The target was the large ribosomal subunit protein uL23 of Mycobacterium tuberculosis.

Target sequence: MATLADPRDIILAPVISEKSYGLLDDNVYTFLVRPDSNKTQIKIAVEKIFAVKVASVNTANRQGKRKRTRTGYGKRKSTKRAIVTLAPGSRPIDLFGAPA

Starting binder sequence: PPPLSFKEIVRRLFRFLRKAERGEMSARDRRRFWRLYRRVRRDYRGTRRLQILEPLFERIMRLMAANQ

All structures and effects on binding described here came from computation rather than measurement.

## L53D/L56I

The starting design served as the first template. In its helix 3, L53 grazed target Y21 and L56 rested against the same ring. The mutant came out far behind in the prediction and could not be placed reliably on the target. A carboxylate beside a hydrophobic contact may have been costly, as may a β-branched residue in the helix, but the two effects were not separated.

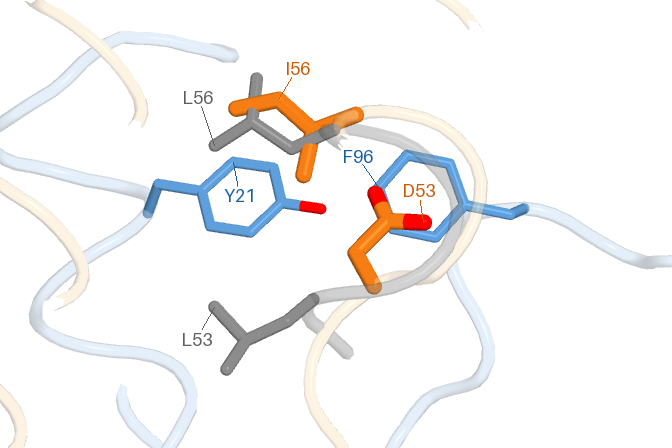
L53D/L56I overlaid on the template's pose near target Y21 and F96, with old side chains gray, new ones orange and target residues blue. Each close-up shows one of several predicted models, with close polar atoms joined by dashes; only those that persist from model to model count as bonds in the text.

## F14V

F14, in binder helix 1, lay against target S17, E18 and Y21. Valine was predicted to be very harmful, leaving no dependable binding mode. It was probably too short to cover the surface spanned by the phenyl ring.

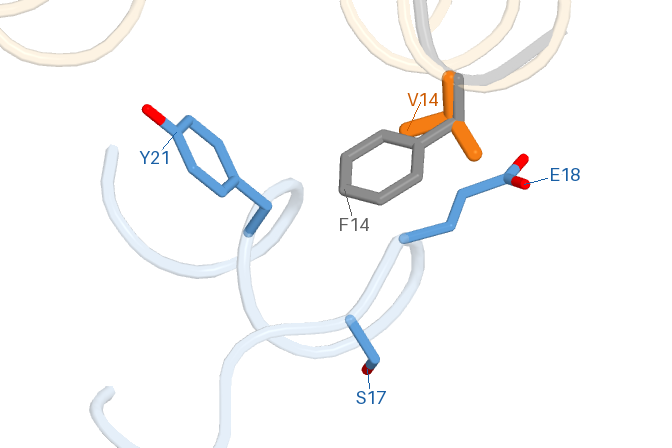
F14V superimposed on the template's pose, with target S17, E18 and Y21.

## I52R

In helix 3, I52 touched target Y21 and L24, and its backbone hydrogen-bonded to Y21. The mutant came out about level in the prediction and was not kept. R52 added hydrogen bonds to target N27 and the L24 backbone, while binder R48 lost its bonds to those partners and to target Y29. One arginine had apparently taken over from the other, for little net gain.

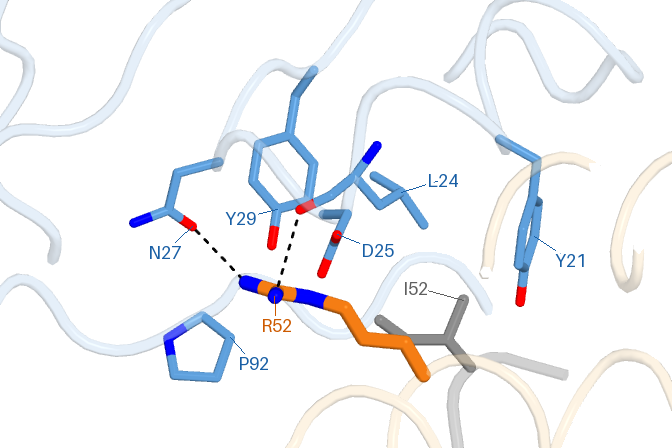
I52R among target Y21, L24, D25, N27, Y29 and P92.

## R11L/I52M

R11 in helix 1 only brushed target E18, while I52 sat against target Y21 and L24. With both replaced, the modelled interface deteriorated. L11 leaned on E18, M52 exchanged packing against Y21 for target P92, and binder R48 lost its hydrogen bond to target Y29. Removing a positive charge near E18 may have mattered, though either mutation could have been responsible.

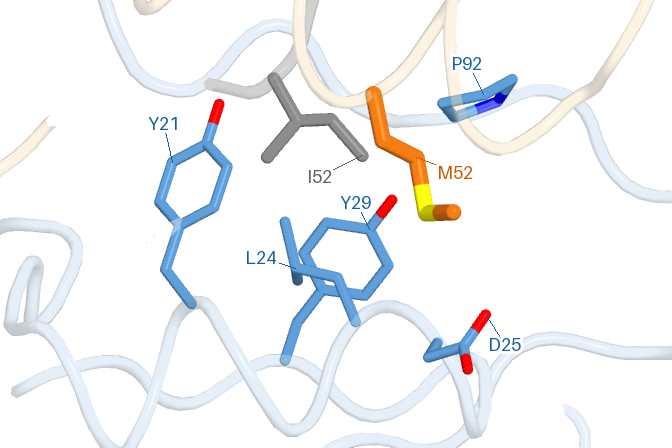
The I52M mutation with target Y21, L24, D25, Y29 and P92.

## R11Y

Here R11, with its glancing contact to target E18, was changed alone. The prediction put the mutant far behind, with no well-defined position on the target. So faint a contact did not explain so large a loss, although arginine may have attracted the glutamate from a distance.

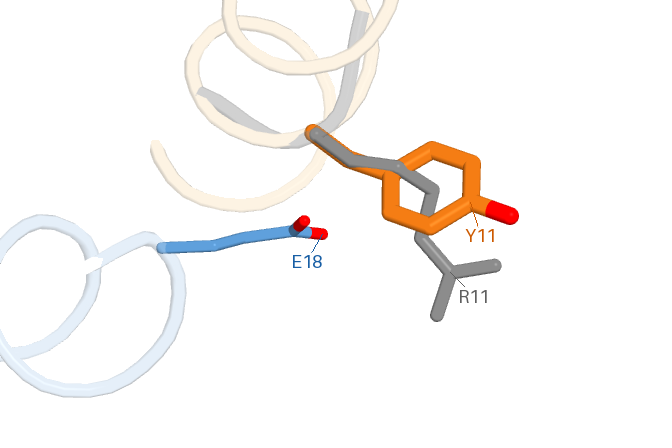
R11Y overlaid on the template's pose beside target E18.

## R48Y

R48, at the start of helix 3, touched target P92 and hydrogen-bonded to target N27, Y29 and the L24 backbone. Tyrosine was predicted to be helpful, and the mutant became the template.

Y48 kept the bond to N27 and lay against N27 and P92. Contacts shifted along the helix: binder I52 moved from target Y21 to P92, binder P55 moved from target F96 to D94, and binder L56 reached F96. In helix 1, V10 left target G22. The new packing may have outweighed the lost hydrogen bonds.

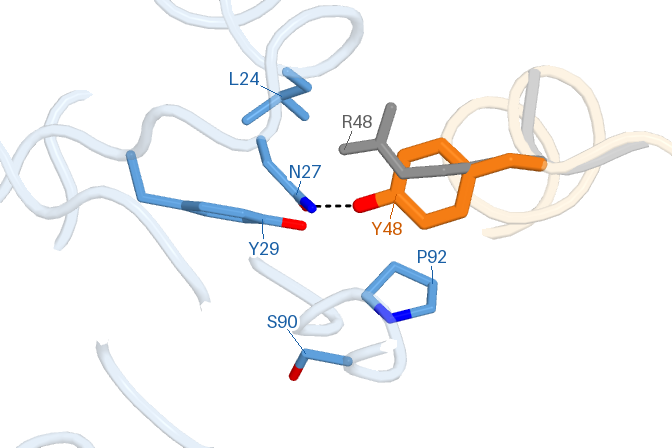
R48Y with target L24, N27, Y29, S90 and P92, the old binder superimposed on the new pose.

## L56R

L56 in helix 3 now touched both Y21 and F96 of the target. The modelled interface deteriorated severely with arginine, and no reliable complex emerged. A long, charged side chain was probably a poor substitute for a compact, nonpolar one between these aromatic rings.

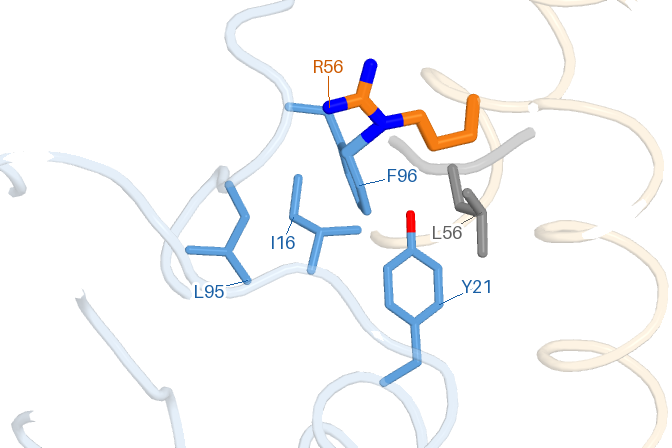
L56R near target I16, Y21, L95 and F96.

## R59H

One turn further along helix 3, R59 rested on target F96. This mutant came out ahead in the prediction and was adopted as the template. H59 touched the same residue, so the contacts alone did not account for the gain. A compact imidazole ring may have met the phenyl ring at less cost in flexibility than arginine.

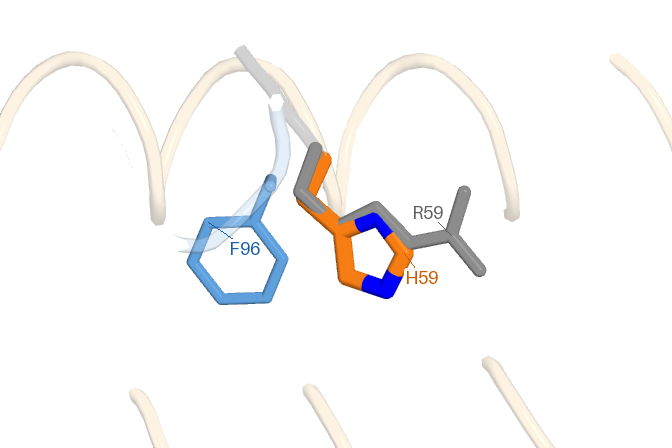
R59H beside target F96.

## F6M/R11P

In helix 1 of this template, F6 covered target G22 and D25, and R11 lay against target E18. Together the mutations were predicted to be harmful. M6 retained only D25, P11 scarcely reached E18, and packing against D25 passed from binder R49 to I52. Proline may have strained the helix as well as removing a charge, but its effect could not be told apart from the loss of the phenyl ring.

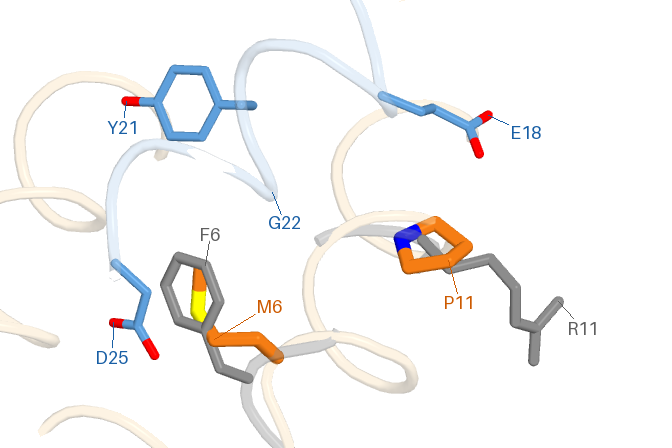
F6M/R11P with target E18, Y21, G22 and D25.

## P55L

P55 in helix 3 sat against target D94. The leucine mutant fell behind in the prediction. L55 still touched D94, and binder I52 regained target Y21, so the contacts offered no clear cause. Although proline usually disturbs a helix, here it may have provided a shape that suited the target.

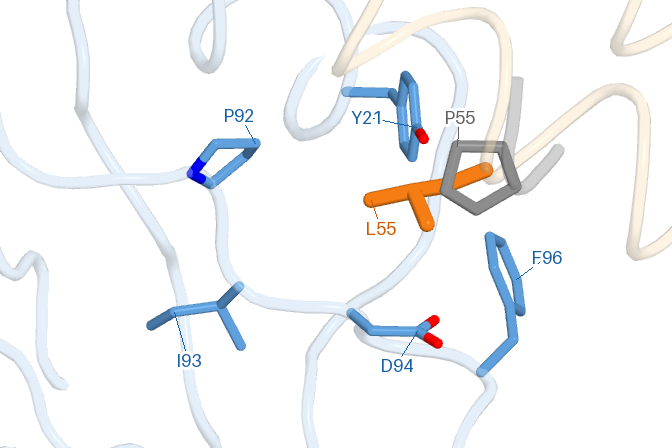
P55L among target Y21, P92, I93, D94 and F96.

## T47S/Y48R

T47, in the loop before helix 3, had no lasting contact with the target, while Y48 hydrogen-bonded to target N27 and touched P92. The modelled interface improved, and both mutations joined H59 in the template.

S47 made no persistent contact either. The restored R48 kept N27 and P92 and added hydrogen bonds to the backbones of target L24 and S90, while binder I52 regained target Y21. Since tyrosine had earlier come out ahead of arginine, the preference seemed to depend on context. S47 or H59 may have helped arginine reach S90, a bond absent at the start, but serine was never tested alone.

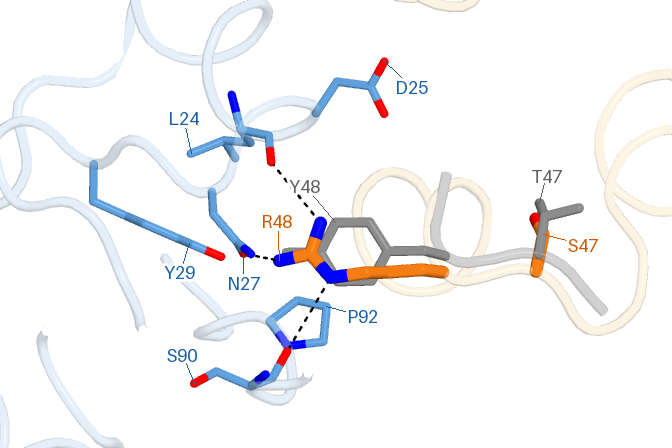
T47S/Y48R with target L24, D25, N27, Y29, S90 and P92.

## I52L

Binder I52 now nestled against target Y21, L24 and P92. Leucine was predicted to be harmless but no better, and the template kept isoleucine. L52 preserved the backbone hydrogen bond to Y21 and the contacts with L24 and P92. It no longer packed against Y21, which suggested that this contact was dispensable for an aliphatic residue of the same size.

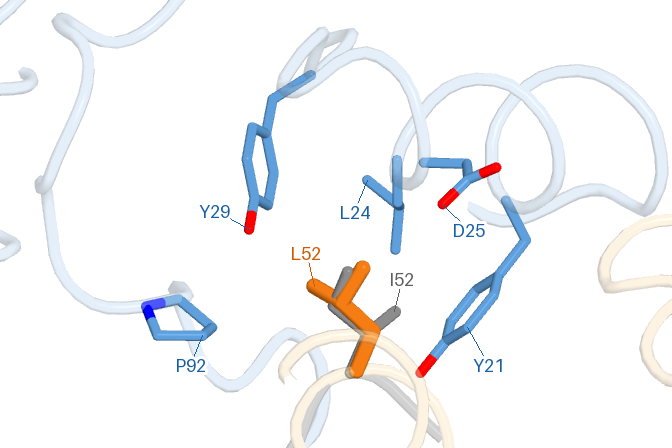
I52L near target Y21, L24, D25, Y29 and P92.

## I52F

The same isoleucine, bordered by target Y21, L24 and P92, was next changed to phenylalanine. This mutant came out behind in the prediction. F52 had the same partners as L52, so contacts did not distinguish them. The larger, rigid ring presumably fitted the space less comfortably.

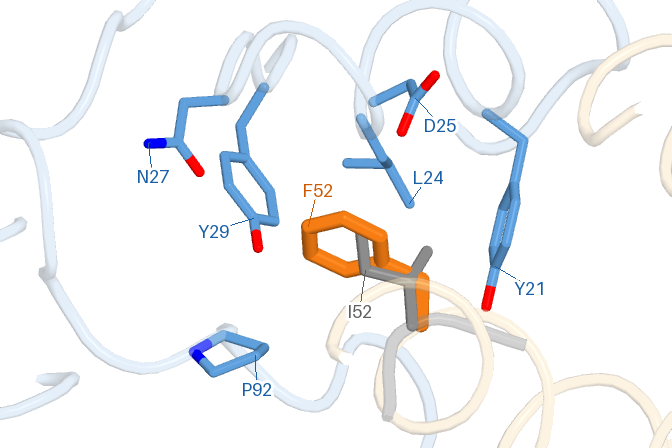
I52F among target Y21, L24, D25, N27, Y29 and P92.

## H59Q

H59 in helix 3 lay against target F96. With glutamine, the modelled interface deteriorated sharply. Q59 found no stable partner, binder Q51 and I52 lost target P92, and binder R48 lost its bond to target S90.

New contacts from binder V10 to target G22 and binder P55 to F96 did not compensate, nor did a salt bridge from binder R18 to target E18. Both arginine and histidine had reached F96, and that contact may have helped to seat the whole helix.

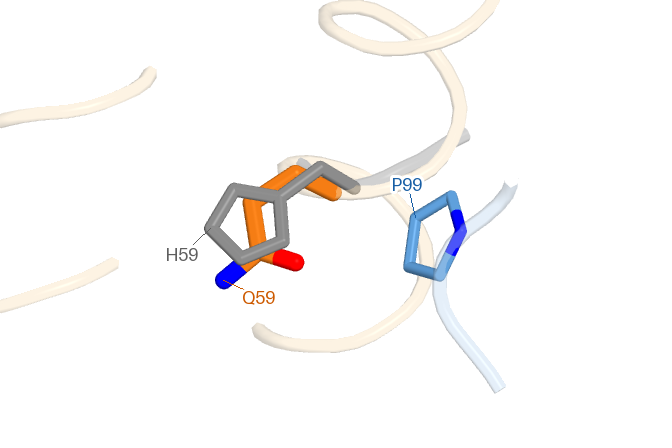
H59Q with target P99, the old binder overlaid on the new pose.

## I52R revisited

Arginine again replaced I52 at target Y21, L24 and P92, now in a template carrying S47 and H59. This time it was predicted to be harmful. R52 once more hydrogen-bonded to target N27 and the L24 backbone, but it did not touch P92, and binder R48 and Q51 also left that residue. This template had more packing around P92 to lose, which may explain why a formerly neutral mutation became costly.

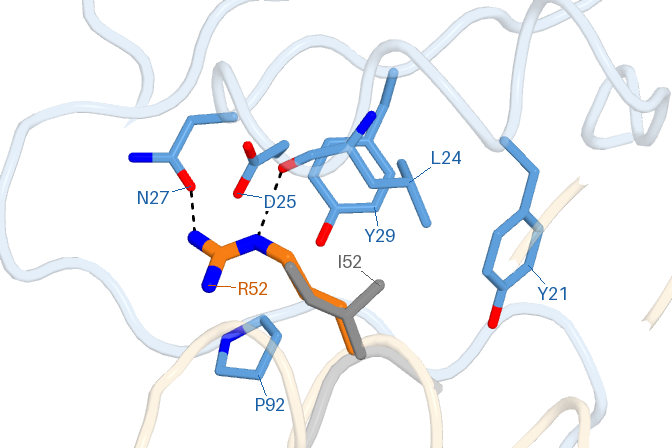
I52R beside target Y21, L24, D25, N27, Y29 and P92.

## R48W

Binder R48 touched target P92 and hydrogen-bonded to target N27 and the L24 and S90 backbones. Tryptophan left the mutant behind in the prediction. W48 gave up all these contacts and rested only on target D25. Tyrosine had been accommodated here, so the likely difficulty was the size and hydrogen-bonding geometry of the indole rather than its aromatic character.

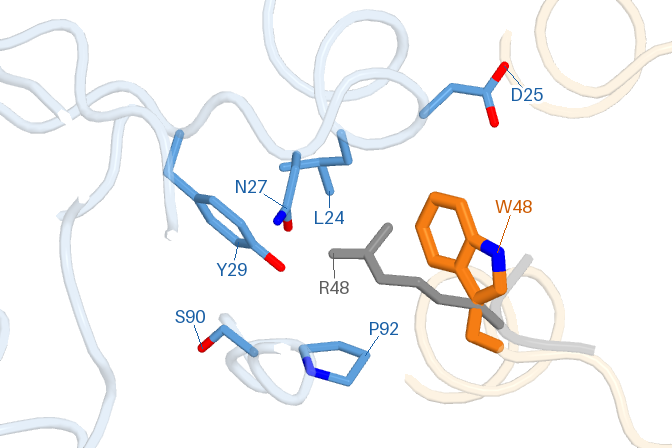
R48W with target L24, D25, N27, Y29, S90 and P92.

## What the predictions favored

The best design was the template established by T47S/Y48R. It differed from the start only by T47S/R59H, yet came out far ahead of it in the prediction, with a confidently modelled interface.

Final binder sequence: PPPLSFKEIVRRLFRFLRKAERGEMSARDRRRFWRLYRRVRRDYRGSRRLQILEPLFEHIMRLMAANQ

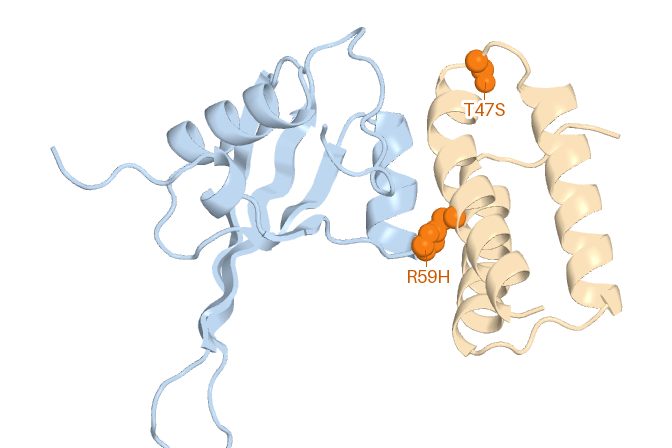
The final complex, with the target pale blue, the binder pale orange and the side chains changed by T47S/R59H as orange spheres.

On helix 1, the predictions favored a broad aromatic side chain at position 14, covering target I16, S17, E18 and Y21, and arginine at position 11 beside E18. Binder F6 and V10 extended this surface, the first over target G22 and D25 and the second over E18 and Y21, though neither was varied alone.

On helix 3, they favored a residue at position 48 that could hydrogen-bond to target N27 while touching P92, with arginine preferred in the company of S47 and H59. Binder R49, salt-bridged to target D25, and binder Q51, against P92, were left untested. Position 52 was best served by isoleucine or leucine against target L24 and P92. Further along, the preferred residues were proline at 55 against target D94, leucine at 56 between target Y21 and F96, and histidine at 59 against F96.

The predictions argued against shrinking binder F14, replacing R11 or P55, placing charge at 56, introducing oversized rings at 48 or 52, and giving up the contact from 59 to target F96. New hydrogen bonds brought no predicted benefit when they displaced a neighbor's bonds or came at the expense of packing around target P92.